# Fitting an antibody to a rice oxidase domain

The surface our antibody covers is a long loop, its neighboring strands and the start of a helix. It belongs to the FAD-binding FR-type domain of rice respiratory burst oxidase homolog protein B.

Here is the target: RLFRSHDAVGIQKVAVYPGNVLALYMSKPPGFRYRSGQYIFIKCTAVSPYEWHPFSITSAPGDDYLSVHIRTRGDWTSRLRTVFSEACRPPTEGESGLLRADLSKGITDEKARFPKLLVDGPYGAPAQD

And here is the starting antibody Fv: VH: QVQLVQSGAEVKKPGASVKVSCKASGYTFTDYQINWMRQAPGQGLEWMGWIAPESGIAKYADKFQGRVTFTLDTSISTAYMELSRLRSDDTAVYYCARFESDTDTFKAYWGQGTLVTVSS VL: DVVMTQSPLSLPVTLGQPASISCRSSQSLVDIDGINLLHWYLQKPGQSPQLLIYKASERASGVPDRFSGSGSGTDFTLKISRVEAEDVGVYYCMQMLGLPYTFGQGTKLEIK

Numbering is sequential along each chain. All structures and effects here are computed, not measured, and real binding may differ.

At the outset, target Y50 sits among heavy S101 and F106 and light L37, H39, K55 and M96. Heavy CDR-H2 lies against target Y39, F41 and P54, while light CDR-L1 reaches target T45 and K116.

## 1. Heavy D31G + heavy A52D + light M96T

This variant is expected to reduce affinity sharply. In the starting design, these positions touch target D75, P54 and Y50, respectively. Afterward the antibody cannot be placed reliably, so we cannot single out a culprit.

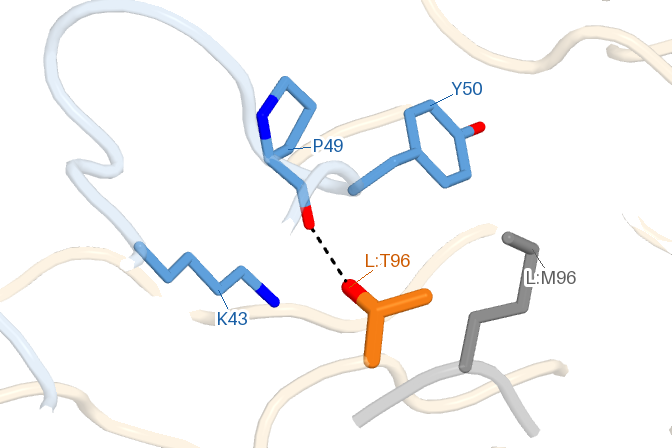
Light M96T near target K43, P49 and Y50, with the old side chain gray, the new one orange and the target blue. Each close-up shows one of several predicted models, with close polar atoms joined by dashes; only those that persist from model to model count as bonds in the text.

## 2. Light L37V

With this CDR-L1 replacement, we expect reduced affinity. Leucine rests against target P49 and Y50, while the valine variant yields no dependable pose. Shorter reach may be the cost in this background, and we keep the starting design.

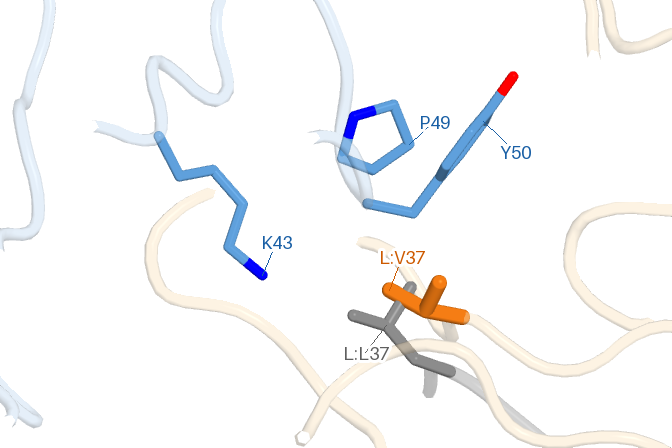
Light L37V beside target K43, P49 and Y50.

## 3. Heavy Q33H + D102S + T103S

A large reduction in affinity is predicted. Beforehand, heavy Q33 hydrogen-bonds to the backbone of target W52, heavy D102 grazes the long loop, and heavy T103 meets target A46. The new pose is too uncertain to explain the loss.

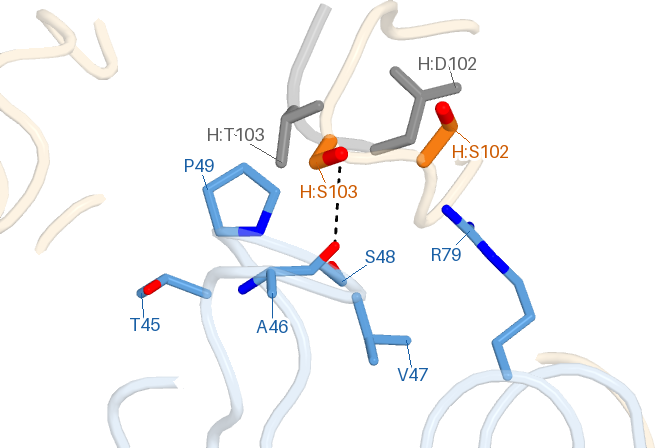
Heavy D102S and T103S near target T45 through P49 and R79.

## 4. Heavy S101G

Removing this CDR-H3 side chain is expected to enhance affinity, and the variant becomes the current lead. Serine hydrogen-bonds to target S48 and leans on target Y50. Glycine gives up that packing but bonds to target S48 through its backbone. Perhaps its small size and flexibility let the loops fit more comfortably.

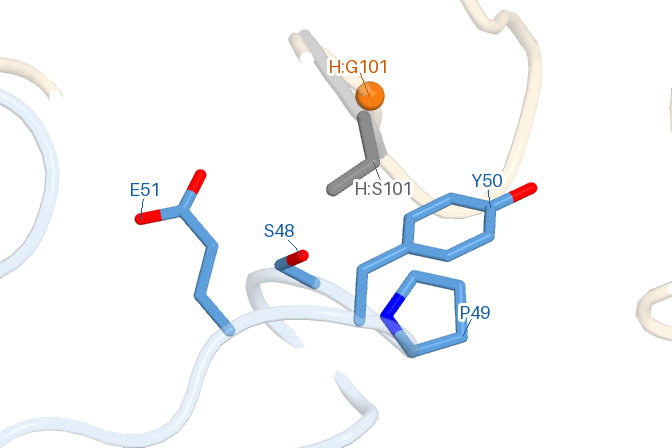
Heavy S101G against target S48 through E51.

## 5. Heavy Q33H + heavy D102T + light L37V

Relative to the current lead, this combination is expected to reduce affinity. Heavy H33 adds packing against target H53, and heavy T102 against target R79. But light V37 no longer reaches target P49, and CDR-L1 loses its salt bridge and backbone hydrogen bond to target K116. Those losses may outweigh the gains.

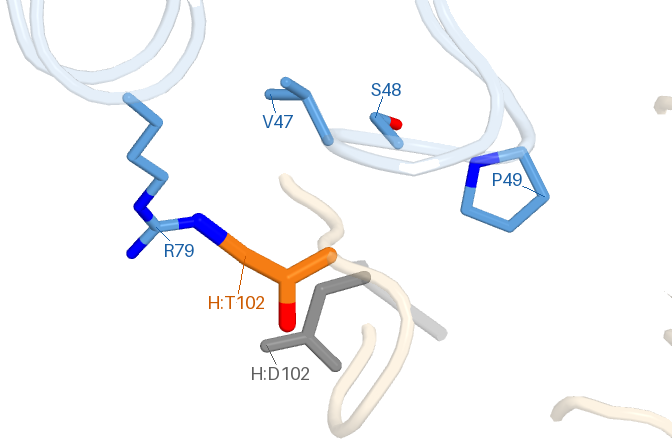
Heavy D102T near target V47, S48, P49 and R79.

## 6. Heavy F106W + light K55L

Predicted affinity falls steeply with this pair. Both original side chains press on target Y50, and no trustworthy pose remains once they change. Tryptophan may crowd the tyrosine, or leucine may substitute poorly for the long lysine in CDR-L2.

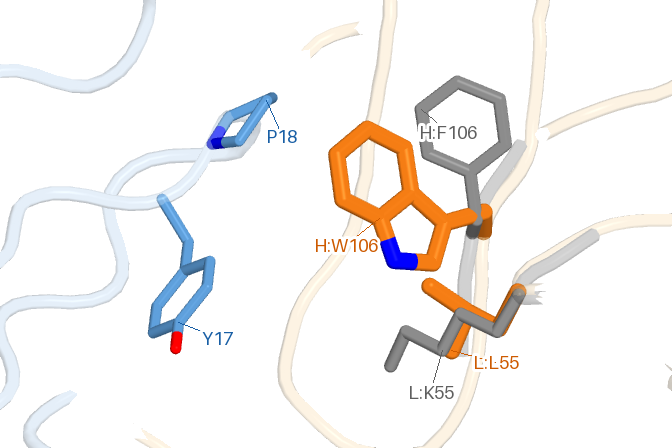
Heavy F106W and light K55L with target Y17 and P18, the old binder laid onto the new pose.

## 7. Heavy K59F

This CDR-H2 replacement leaves expected affinity about the same. Lysine forms a salt bridge with target D120 and a hydrogen bond with target Y123, but sits near the like charge of target R4. Phenylalanine keeps the contact with target F41 and lies against target Y123. The trade appears even, so lysine stays.

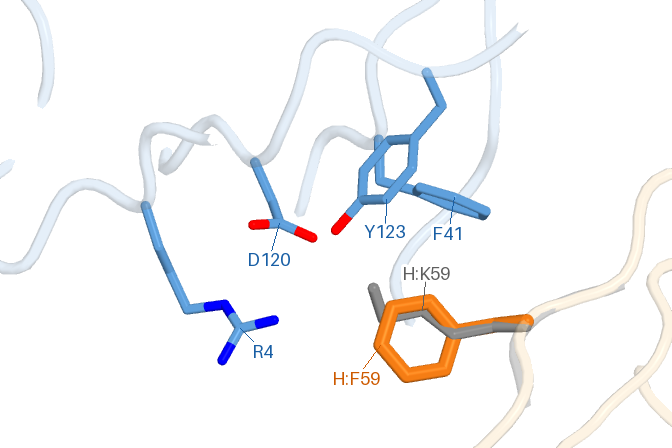
Heavy K59F among target R4, F41, D120 and Y123.

## 8. Heavy E54D + D102S

We expect essentially unchanged affinity and keep the current lead. The shorter acid at heavy 54 draws back from target R73, while heavy 102 only brushes the target before and after. Neither contact seems to contribute much.

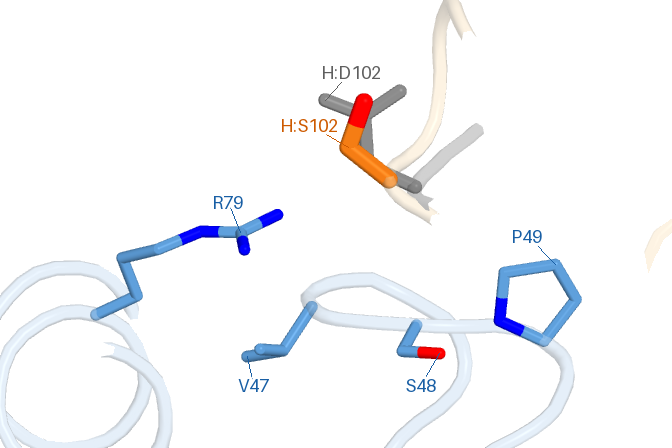
Heavy D102S beside target V47, S48, P49 and R79.

## 9. Heavy Y32N + A52F + T103F

Together these are expected to reduce affinity. Heavy N32 bonds to target E51, heavy F52 spreads over target F41 and W52 through P54, and heavy F103 covers target T45 and A46. Yet heavy Q33 loses its bond to target W52, and heavy K59 its salt bridge to target D120. Added bulk may be displacing useful polar contacts.

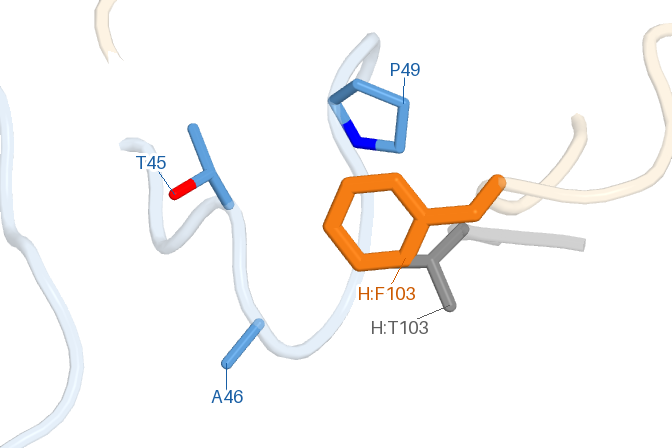
Heavy T103F near target T45, A46 and P49.

## 10. Heavy Q33H + D102T + T103V

A slight enhancement of affinity is expected, making this the current lead. In CDR-H1, histidine preserves the bond to target W52 and adds ring contact with target H53. In CDR-H3, threonine merely skims the target, while nonpolar valine keeps the packing against target A46. Light Y101 loses its bond to the backbone of target Y50. No single replacement can claim the gain.

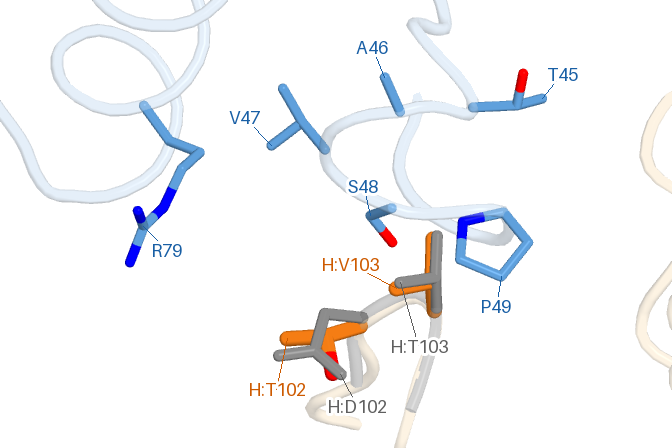
Heavy D102T and T103V alongside target T45 through P49 and R79.

## 11. Heavy G101A + light D33T

This pair is expected to reduce affinity greatly, and its pose is unreliable. Alanine adds a methyl group where glycine's backbone bonds to target S48. Threonine removes the charge of light D33, which pairs with target K116 and hydrogen-bonds to target T45. Either change, or both, could be responsible.

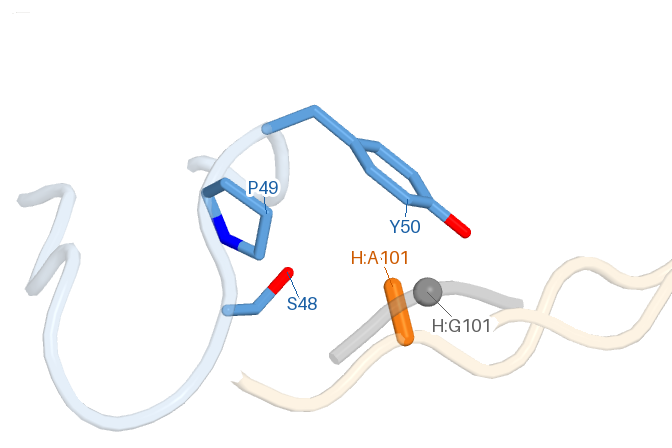
Heavy G101A facing target S48, P49 and Y50.

## 12. Light L37V + P100S

These replacements are expected to enhance affinity slightly, and both join the current lead. Light V37 keeps target Y50 but releases target P49. Light 100 makes no lasting target contact as either residue. Nearby in CDR-L3, however, light L97 gains a backbone hydrogen bond to target K43, and light L99 settles against target F41 and W52.

Removing proline may let that loop adjust. Still, light L37V alone was unfavorable in a different background, so we cannot isolate serine's role.

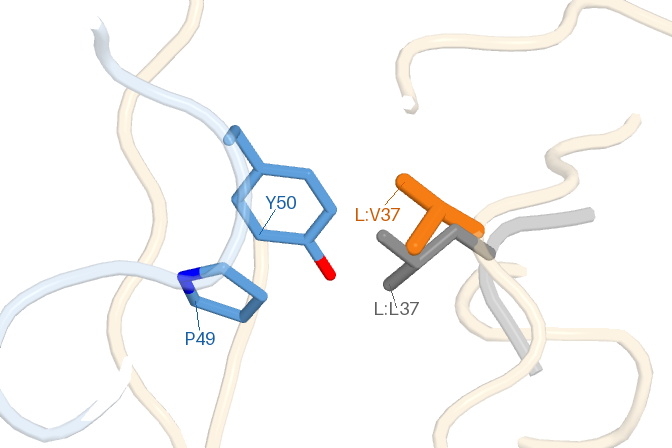
Light L37V next to target P49 and Y50.

## 13. Heavy D31Y + light M96N

Predicted affinity holds about steady, and neither replacement is kept. Heavy 31 trades a hydrogen bond to the backbone of target D75 for one to that of target R73. Light N96 touches target Y50 as methionine does. Comparable contacts may explain the tie.

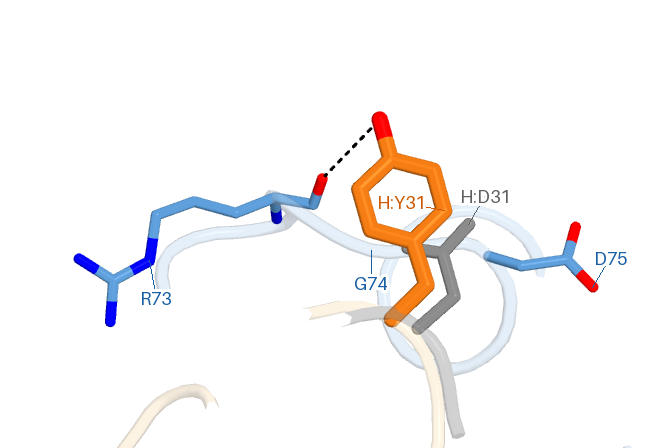
Heavy D31Y by target R73, G74 and D75.

## 14. Heavy F106P

Proline at this CDR-H3 position is expected to reduce affinity. It still touches target Y50, and heavy H33 even gains contact with target E51, so the contacts alone do not explain the result. The missing aromatic ring or a constrained backbone may matter.

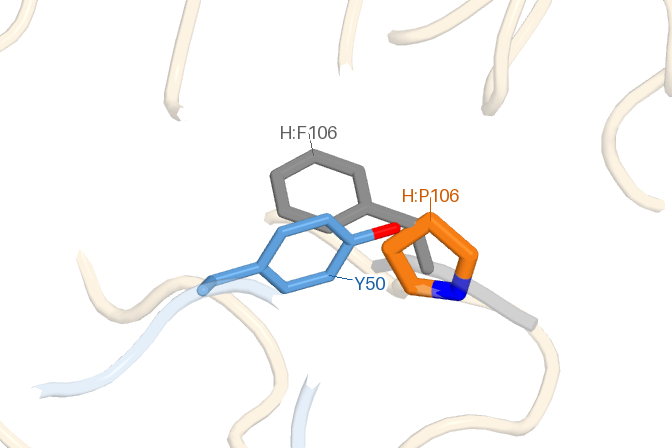
Heavy F106P beside target Y50.

## What this target wants from a binder

The best design carries heavy Q33H + S101G + D102T + T103V and light L37V + P100S. It is expected to enhance affinity greatly over the start, with moderate confidence in the predicted interface.

Here is its sequence: VH: QVQLVQSGAEVKKPGASVKVSCKASGYTFTDYHINWMRQAPGQGLEWMGWIAPESGIAKYADKFQGRVTFTLDTSISTAYMELSRLRSDDTAVYYCARFEGTVDTFKAYWGQGTLVTVSS VL: DVVMTQSPLSLPVTLGQPASISCRSSQSLVDIDGINVLHWYLQKPGQSPQLLIYKASERASGVPDRFSGSGSGTDFTLKISRVEAEDVGVYYCMQMLGLSYTFGQGTKLEIK

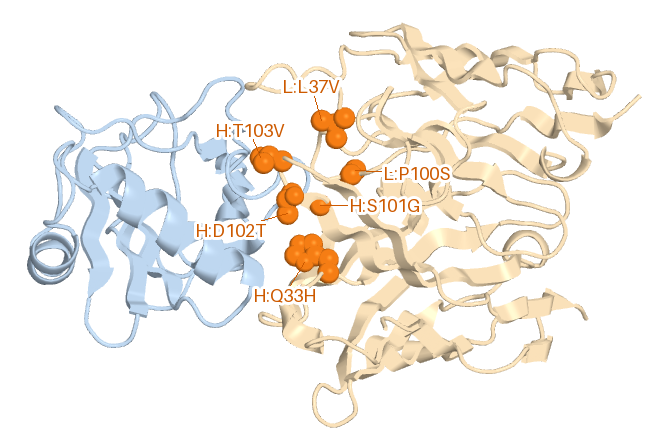
The final complex, with the target pale blue, the binder pale orange and side chains that differ from the start as orange spheres.

The predictions favor a close fit around target Y50, with phenylalanine at heavy 106 supported by light V37, H39 and M96. They favor glycine at heavy 101 against target S48, the only gain traced to a single replacement. The best design also keeps hydrophobic light I32 and acidic light D33 at target K116, a hydrogen-bonding side chain at heavy 33, and nonpolar cover for target F41 from heavy W50, heavy I57 and light L99.

Heavy 31, 54, 59 and 102 and light 96 appear more tolerant. The predictions disfavor proline at heavy 106. With less certainty, because these changes come in combinations, they also argue against extra bulk at heavy 52, 101, 103 or 106, and against removing the charge at light 33 or 55.